Mutating a nanobody against a Sphingomonas anti-anti-sigma regulatory factor

The site on this Sphingomonas anti-anti-sigma regulatory factor posed a mixed chemical problem. Hydrophobic helix side chains lay beside an acidic strand and an arginine, so a partner had to cover nonpolar surface while satisfying nearby charges and backbone groups. The binder was a 126-residue nanobody. All structures and binding effects described here were computed, and none was measured.

Target sequence: MTAEDLRTRLVFAADFEGATEIDASGVESVGQAVLQLLVAANREARQSGQPFSIHNPSPAFVHRVVASRLADEIGLEIEKDDLQ

Starting nanobody: QVQLQESGGGLVQAGGSLRLSCAASGSNFSTSAMGWYRQAPGKEREFVAGIYSDGSTNYADSVKGRFTISRDNAKNTVYLQMNSLKPEDTAVYYCAVVDPPFIIRFQRHPGFYDYWGQGTQVTVSS

Here is the predicted structure of the unmutated complex.
């Protein structure tokens, strides 16, 4: 999945579903472009009053987000097990 | 490369039950999202039910309470239990898969599903 593919799916969720819920359990690595898309999508959802959440984040995803200090920026709930 | 094969379709009287199966190969089934869609002649393919890697489910309003989606990761198989069938449920039923890394949950548009089965016919007579 490219960043542009993810962008298209995020825009569709916002425009047609009115909510964005993301399963990140299959993430093996995540780059800067994808992180920036998630930040932007969360910010736009907050501005529009729409729900935005990330579920079941993989250890690789959690590690990258925590290292980048972006958990709050993308609405990621960090649990003790995710920090291991 | 993912291959999907549906089975369990057939002819049934209204009020009856059927159980559809979809066997998957070539995917990381445990992290994939799976769904069932249906298409009646002359109509667009419509969402029926979805199941995610954590076992959570989503249903179209027209089938909620009558249909149950489930998965068996050991068999790489998703099921659709169809109870209290109505003639309006007559359609070709398709299994579909979204592969990781990011899965947008509850996204029902068929263009976002990466792999499709060939379909199984369900006919409900009055």
């Amino acid at each position: 999945m490219t960043a542009e593919d993810l962008r298209t799916r995020l825009v569709f969720a916002a425009d047609f579903e009115g909510a964005t819920e993301i399963d990140a359990s299959g993430v093996e690595s995540v780059g800067q472009a994808v992180l920036q898309l998630l930040v932007a999508a969360n910010r736009e959802a907050r501005q529009s009053g729409q729900p935005f959440s990330i579920h079941n984040p993989s250890p690789a995803f959690v590690h990258r987000v925590v290292a980048s200090r972006l958990a709050d920026e993308i609405g990621l709930e960090i649990e003790k097990d995710d920090l291991q | 490369q993912v291959q999907l094969q549906e089975s369990g379709g057939g002819l049934v009287q209204a009020g009856g039950s059927l159980r559809l199966s979809c066997a998957a190969s070539g995917s990381n089934f445990s992290t994939s999202a799976m769904g069932w869609y249906r298409q009646a002649p002359g109509k667009e393919r419509e969402f029926v039910a979805g199941i995610y890697s954590d076992g959570s489910t989503n249903y179209a309003d027209s089938v909620k309470g009558r249909f149950t989606i489930s998965r068996d990761n050991a068999k790489n198989t998703v099921y659709l239990q169809m109870n209290s069938l109505k003639p309006e449920d007559t359609a070709v039923y398709y299994c579909a898969v979204v592969d990781p890394p990011f899965i947008i949950r509850f996204q029902r548009h068929p263009g976002f599903y990466d792999y499709w089965g060939q379909g199984t016919q369900v006919t409900v007579s009055s």

Numbering ran sequentially along each chain, without an antibody scheme. Each step mutated the template, meaning the best nanobody so far.

Step 1 changed Ser53 to Lys and Pro101 to Tyr, and the target was predicted to find this a far looser partner. In CDR2, Ser53 had hydrogen-bonded to target Asp23 and Ser25, while Pro101 in CDR3 had rested on target Met1 and Val27. The variant could not be placed reliably. Either larger side chain may have crowded the interface.

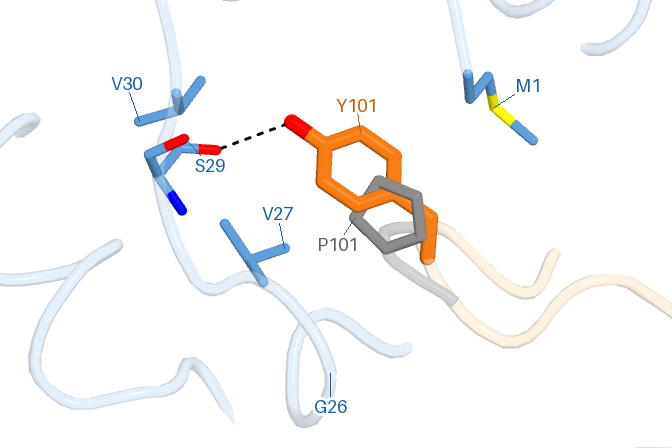
Pro101 to Tyr near target Met1, Gly26 and Val27, with the old side chain gray, the new one orange and target residues blue. In every panel, a dashed line is a polar contact in that particular model; the text follows the consensus of the predictions, so the two can differ.

Step 2 changed Asp54 to Gln, and predicted affinity decreased relative to the template. This CDR2 aspartate had hydrogen-bonded to target Asn56. Glutamine added length and removed the charge, but the modelled complex was too uncertain to show which mattered.

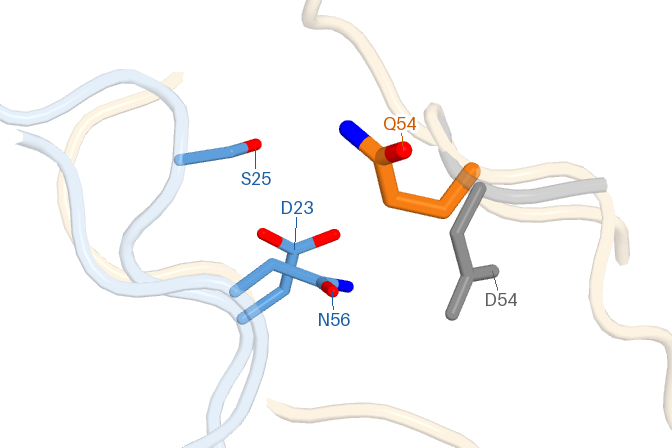
Asp54 to Gln near target Asp23, Ser25 and Asn56.

In step 3, the Phe106 to Ile variant was expected to bind much less tightly. The CDR3 ring had lain against Glu21 on the target's strand. No dependable pose emerged, though a branched side chain plausibly made a poor substitute for that flat face.

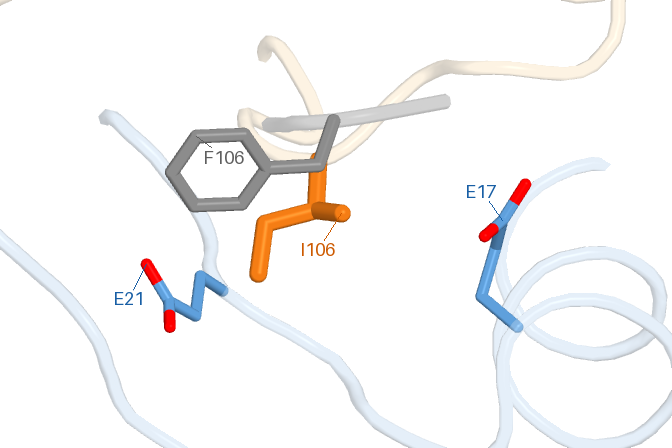
Phe106 to Ile near target Glu17 and Glu21.

Step 4 combined Phe106 to Glu with Phe112 to Lys, giving a far looser predicted partner with no settled pose. Phe112, also in CDR3, had leaned on target Arg9 and hydrogen-bonded to it through the binder backbone. Each mutation risked repulsion, the glutamate from target Glu21 and the lysine from target Arg9.

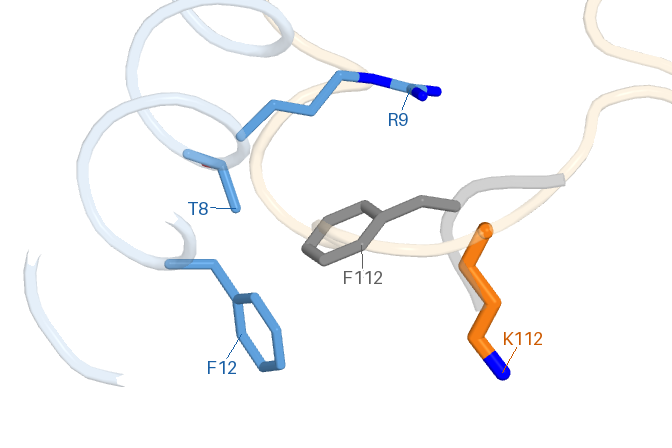
Phe112 to Lys, laid onto the template's pose, near target Thr8, Arg9 and Phe12.

Following Arg105 to Glu and Phe106 to Arg in step 5, computed affinity decreased. Arg105 in CDR3 had paired its backbone with that of target Glu21 and also touched target Asp23. A glutamate was probably unwelcome between those acids, but the new contacts were unresolved and the Phe106 ring was gone too.

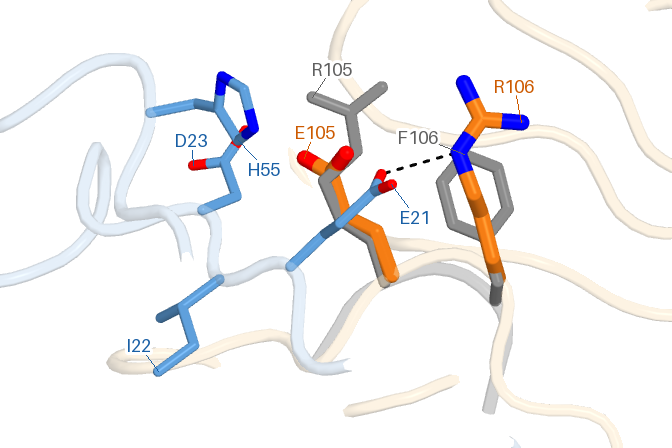
Arg105 to Glu and Phe106 to Arg near target Glu21, Asp23 and His55.

The step 6 variant, Phe102 to Leu with Phe112 to Asp, was expected to bind far less tightly. Phe102 in CDR3 had filled a hydrophobic target pocket whose lining included Leu6, Ile22, Val27, Val34, Leu38 and Phe61. Leucine may have underfilled it, and aspartate offered target Arg9 an opposite charge but little packing surface. No reliable structure separated these explanations.

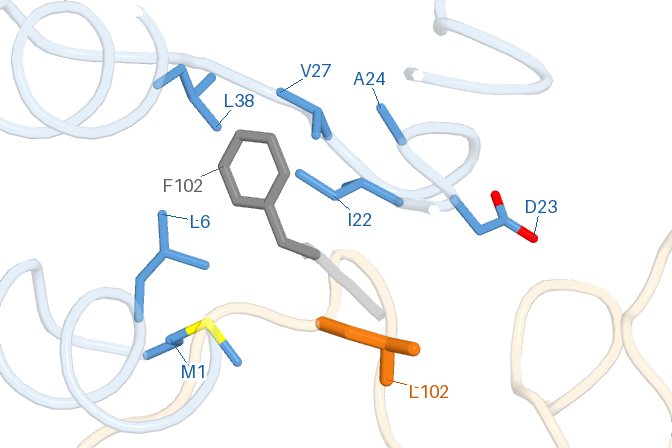
Phe102 to Leu, laid onto the template's pose, among target Leu6, Ile22, Val27 and Leu38.

Step 7 changed Asp54 to Glu and made the nanobody a looser partner in the model, with uncertain placement. The charge was retained this time, so the results for glutamate and glutamine together suggested that extra length fitted poorly beside target Asn56.

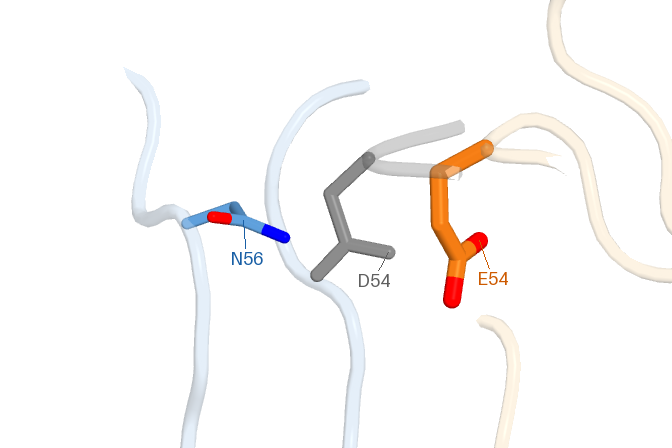
Asp54 to Glu near target Asn56.

After Phe102 to Asp and Ile103 to Met in step 8, predicted affinity fell sharply and the pose was ill defined. Ile103 in CDR3 had shared a backbone hydrogen bond with target Asp23, which methionine could in principle keep. The likelier cost was a carboxylate facing the hydrophobic pocket, although the mutations were not separated.

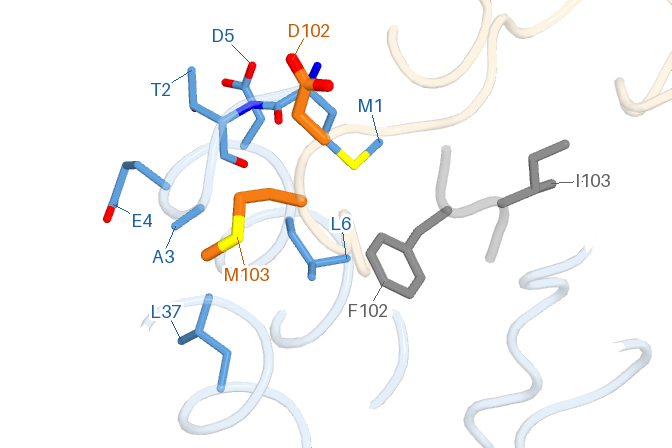
Phe102 to Asp and Ile103 to Met, laid onto the template's pose, near target Met1, Leu6 and Leu37.

In step 9, the variant with Pro100 to Ala and Gly111 to Ile was expected to bind more tightly, and it became the template. Pro100 had rested on target Gly26, whereas alanine only grazed target Met1. Binder position 111 had no persistent contact before or after. The contacts did not explain the gain; replacing a proline and a glycine may have shifted the shapes available to CDR3.

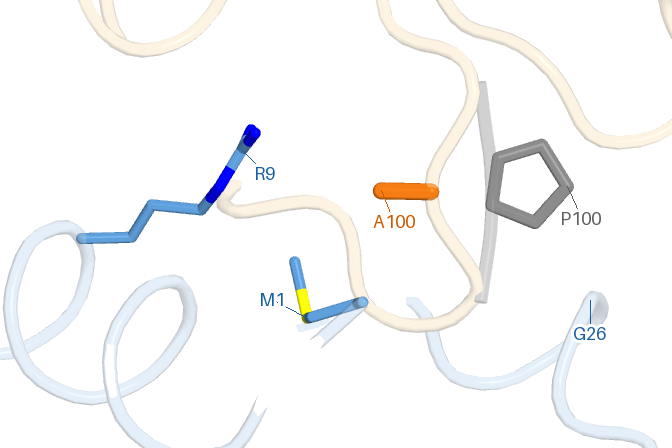
Pro100 to Ala near target Met1, Arg9 and Gly26.

Step 10 changed Tyr52 to Asn, yielding a tighter predicted partner that was carried forward. Neither side chain at this CDR2 position held a contact with the target, so any benefit was presumably indirect.

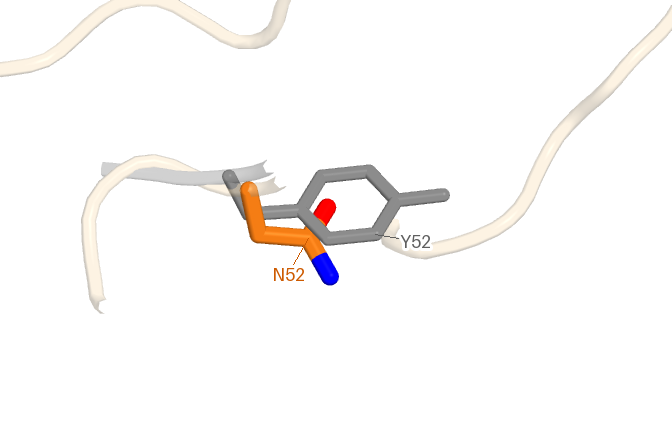
Tyr52 to Asn, with no target residue close enough to draw.

With Ile104 to Leu and Phe112 to Tyr in step 11, modelled affinity dropped steeply. Ile104 in CDR3 had touched target Arg9, Leu10 and Ile22, and leucine no longer reached the last of these. Tyrosine stayed against target Arg9 and Phe12 but lost target Thr8 and the backbone hydrogen bond to the arginine. Even conservative mutations apparently disturbed the fit here.

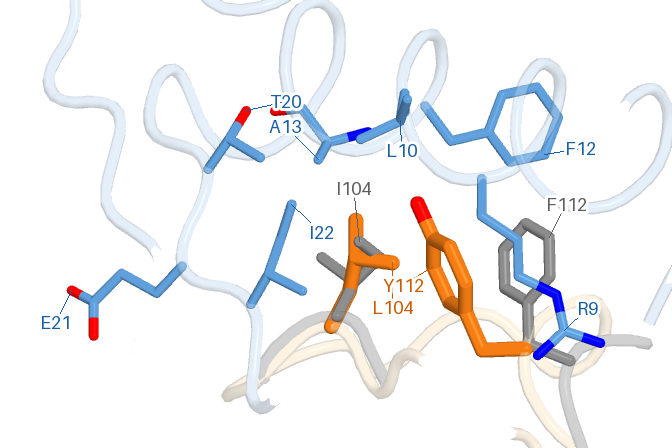
Ile104 to Leu and Phe112 to Tyr near target Arg9, Leu10, Phe12 and Ile22.

The step 12 variant, Phe102 to His with Ile103 to Asn, was predicted to bind much less tightly and had no trustworthy pose. Histidine offered the pocket a smaller, more polar ring, probably a poor match for its lining. Asparagine might also have unsettled the backbone pairing with target Asp23.

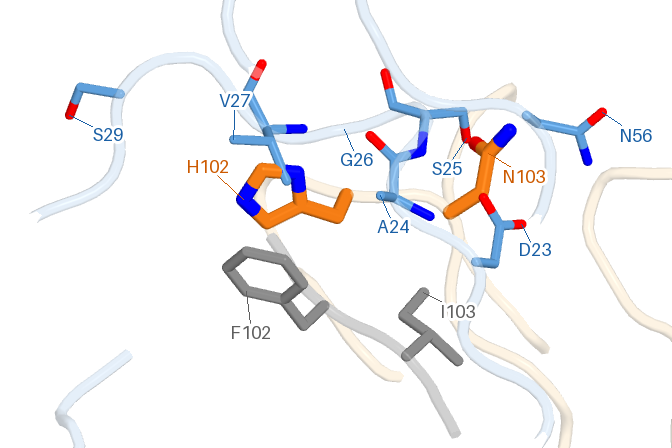
Phe102 to His and Ile103 to Asn, laid onto the template's pose, near target Asp23, Ala24 and Val27.

Step 13 changed only Phe102 to Trp, and the target was predicted to find it a far looser partner. The pocket contacts gave way to an uncertain placement. Since tryptophan remained aromatic and largely nonpolar, the result suggested that the pocket also selected for size and shape.

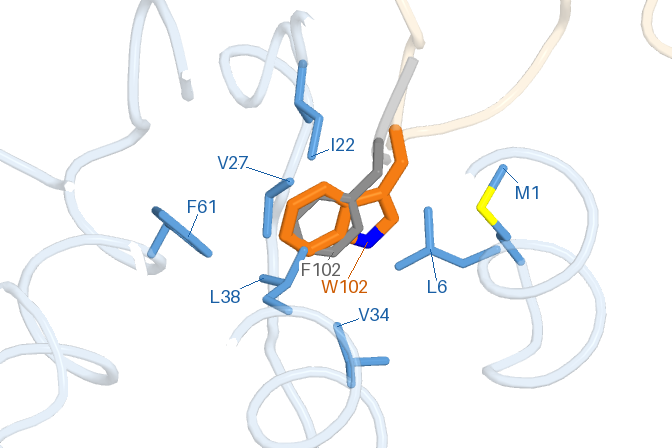
Phe102 to Trp among target Leu6, Ile22, Val34, Leu38 and Phe61.

Step 14 repeated Phe106 to Ile on the newer template, and computed affinity again decreased greatly. The ring had only brushed target Glu17 and Glu21, and isoleucine made no lasting contact. Binder His109 and Ile111 gained target Phe16 and Phe12 respectively, while binder Ile104 lost target Arg9. The ring may therefore have helped to position the loop.

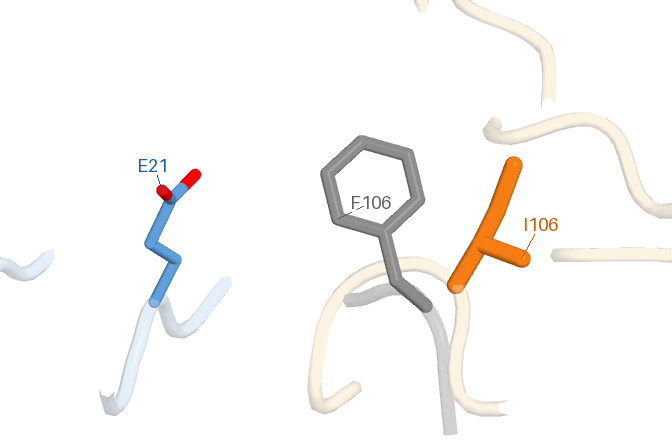
Phe106 to Ile near target Glu21.

In step 15, the variant with Arg105 to Lys and Gln107 to Phe was expected to bind less tightly. Lysine kept the backbone pairing with target Glu21 but lost the salt bridge to it and the contact with target His55. Phenylalanine could not replace the hydrogen bond from Gln107 in CDR3 to the backbone of target Arg9. Either loss could have contributed. Elsewhere, binder Ile111 reached target Phe12 and binder Thr31 left target Ser25.

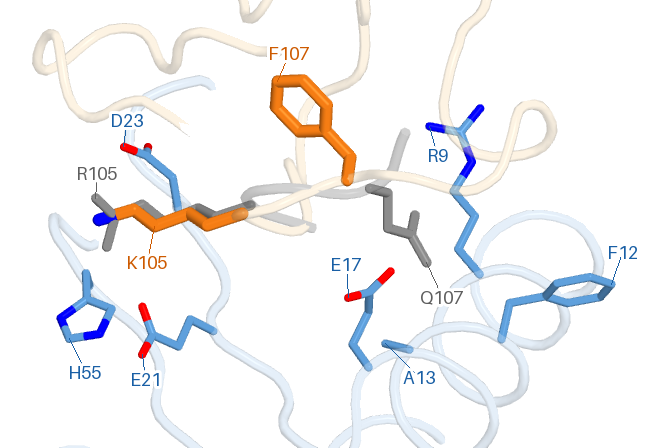
Arg105 to Lys and Gln107 to Phe near target Arg9, Glu21 and His55.

Step 16 paired Asp54 to Met with Phe102 to Asp, producing a much looser modelled partner that could not be placed with confidence. Asp54 had only skimmed target Asn56 in this template, so a charge at the pocket seemed the more probable cause, though it was not isolated.

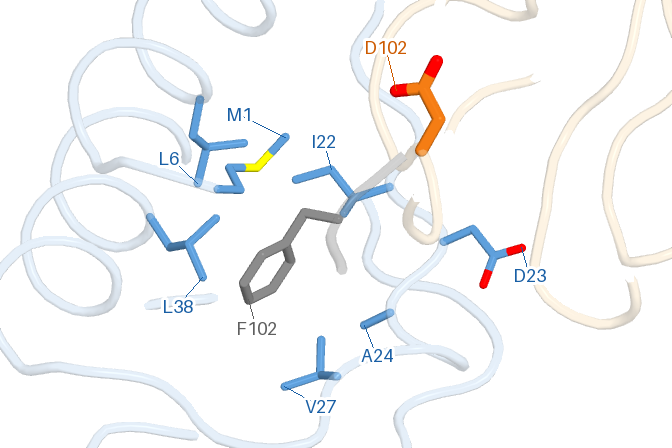
Phe102 to Asp, laid onto the template's pose, among target Leu6, Ile22, Val27 and Leu38.

Following Val98 to Ala and Phe112 to Leu in step 17, predicted affinity increased, and both CDR3 mutations entered the template. Alanine gave up a faint contact with target Arg9. Leucine lost target Thr8 but still lay against target Arg9 and Phe12, with the backbone hydrogen bond intact. Binder Ile104, His109 and Ile111 gained target Ala13, Phe16 and Phe12 respectively, while binder Phe102 lost target Val30. The smaller pair may have let the loop settle along the helix.

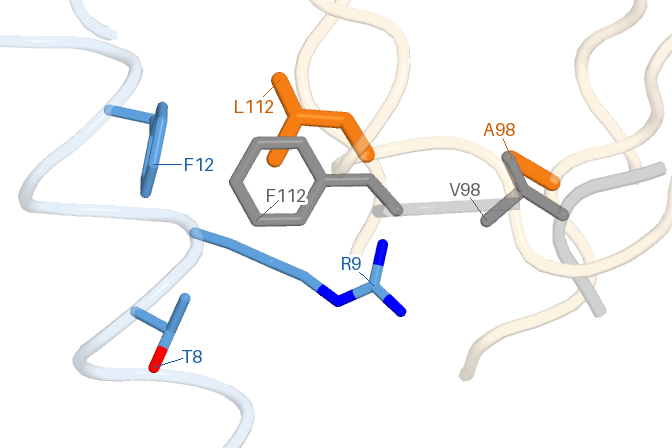
Phe112 to Leu and Val98 to Ala near target Thr8, Arg9 and Phe12.

The step 18 variant, Asp54 to Leu with Leu112 to Glu, was expected to bind far less tightly, and its contacts were unresolved. Glutamate probably sacrificed the nonpolar packing against target Arg9 and Phe12, although the leucine near target Asn56 could have shared the cost.

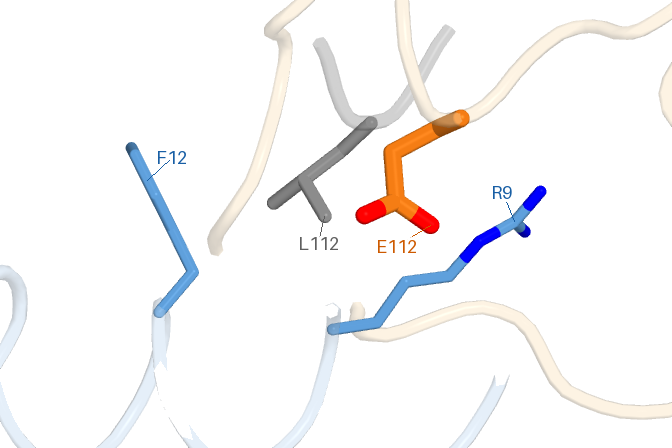
Leu112 to Glu near target Arg9 and Phe12.

Step 19 introduced Asp54 to Asn and Phe106 to Lys, making a far looser predicted partner without a credible pose. Asp54 had been marginal at target Asn56, while Phe106 had lain on target Glu21. Lysine's complementary charge may not have made up for the ring, but its effect was not tested alone.

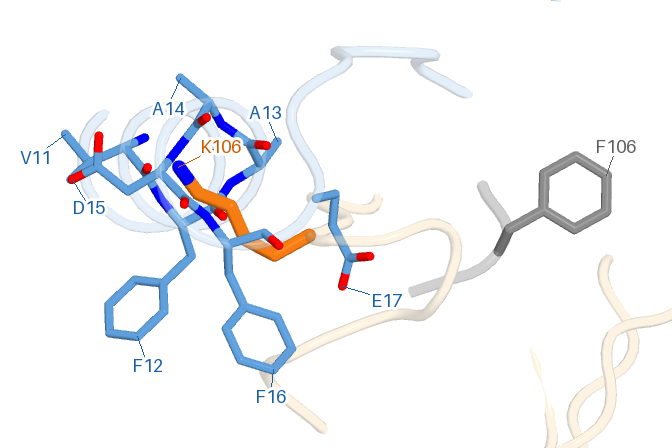
Phe106 to Lys, laid onto the template's pose, near target Phe12, Phe16 and Glu17.

The best design overall was the step 17 template, carrying Tyr52 to Asn, Val98 to Ala, Pro100 to Ala, Gly111 to Ile and Phe112 to Leu. It was predicted to bind far better than the starting nanobody, with a confidently modelled interface.

Final nanobody: QVQLQESGGGLVQAGGSLRLSCAASGSNFSTSAMGWYRQAPGKEREFVAGINSDGSTNYADSVKGRFTISRDNAKNTVYLQMNSLKPEDTAVYYCAVADAPFIIRFQRHPILYDYWGQGTQVTVSS

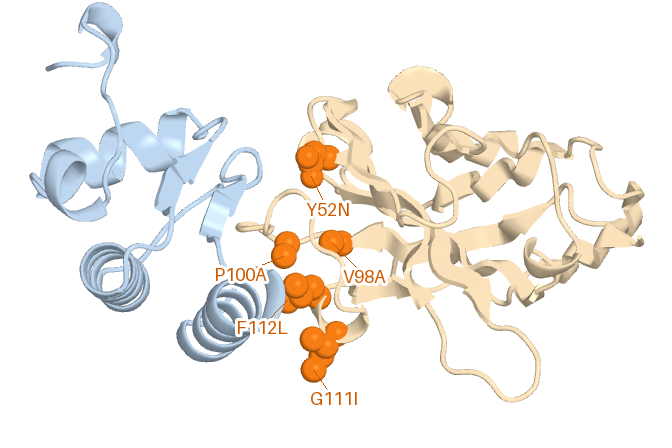
The whole final complex, with the target pale blue, the binder pale orange and side chains that differ from the start as orange spheres.

The predictions favored an interface carried by CDR3, with binder Phe102 in the hydrophobic pocket. Along the target's strand, they favored backbone pairing by binder residues 103 and 105, an arginine at 105 to form a salt bridge with target Glu21, and phenylalanine at 106. Along the helix, the preferred binder set nonpolar Ile104, Ile111 and Leu112, together with His109, against target Arg9, Phe12, Ala13 and Phe16, while binder Asp114 paired with the arginine.

The predicted gains came from mutations around this core. The choices to avoid, many seen only in paired mutations, were replacing binder Phe102, Arg105 or Phe106, putting a charge at 112, and lengthening Asp54.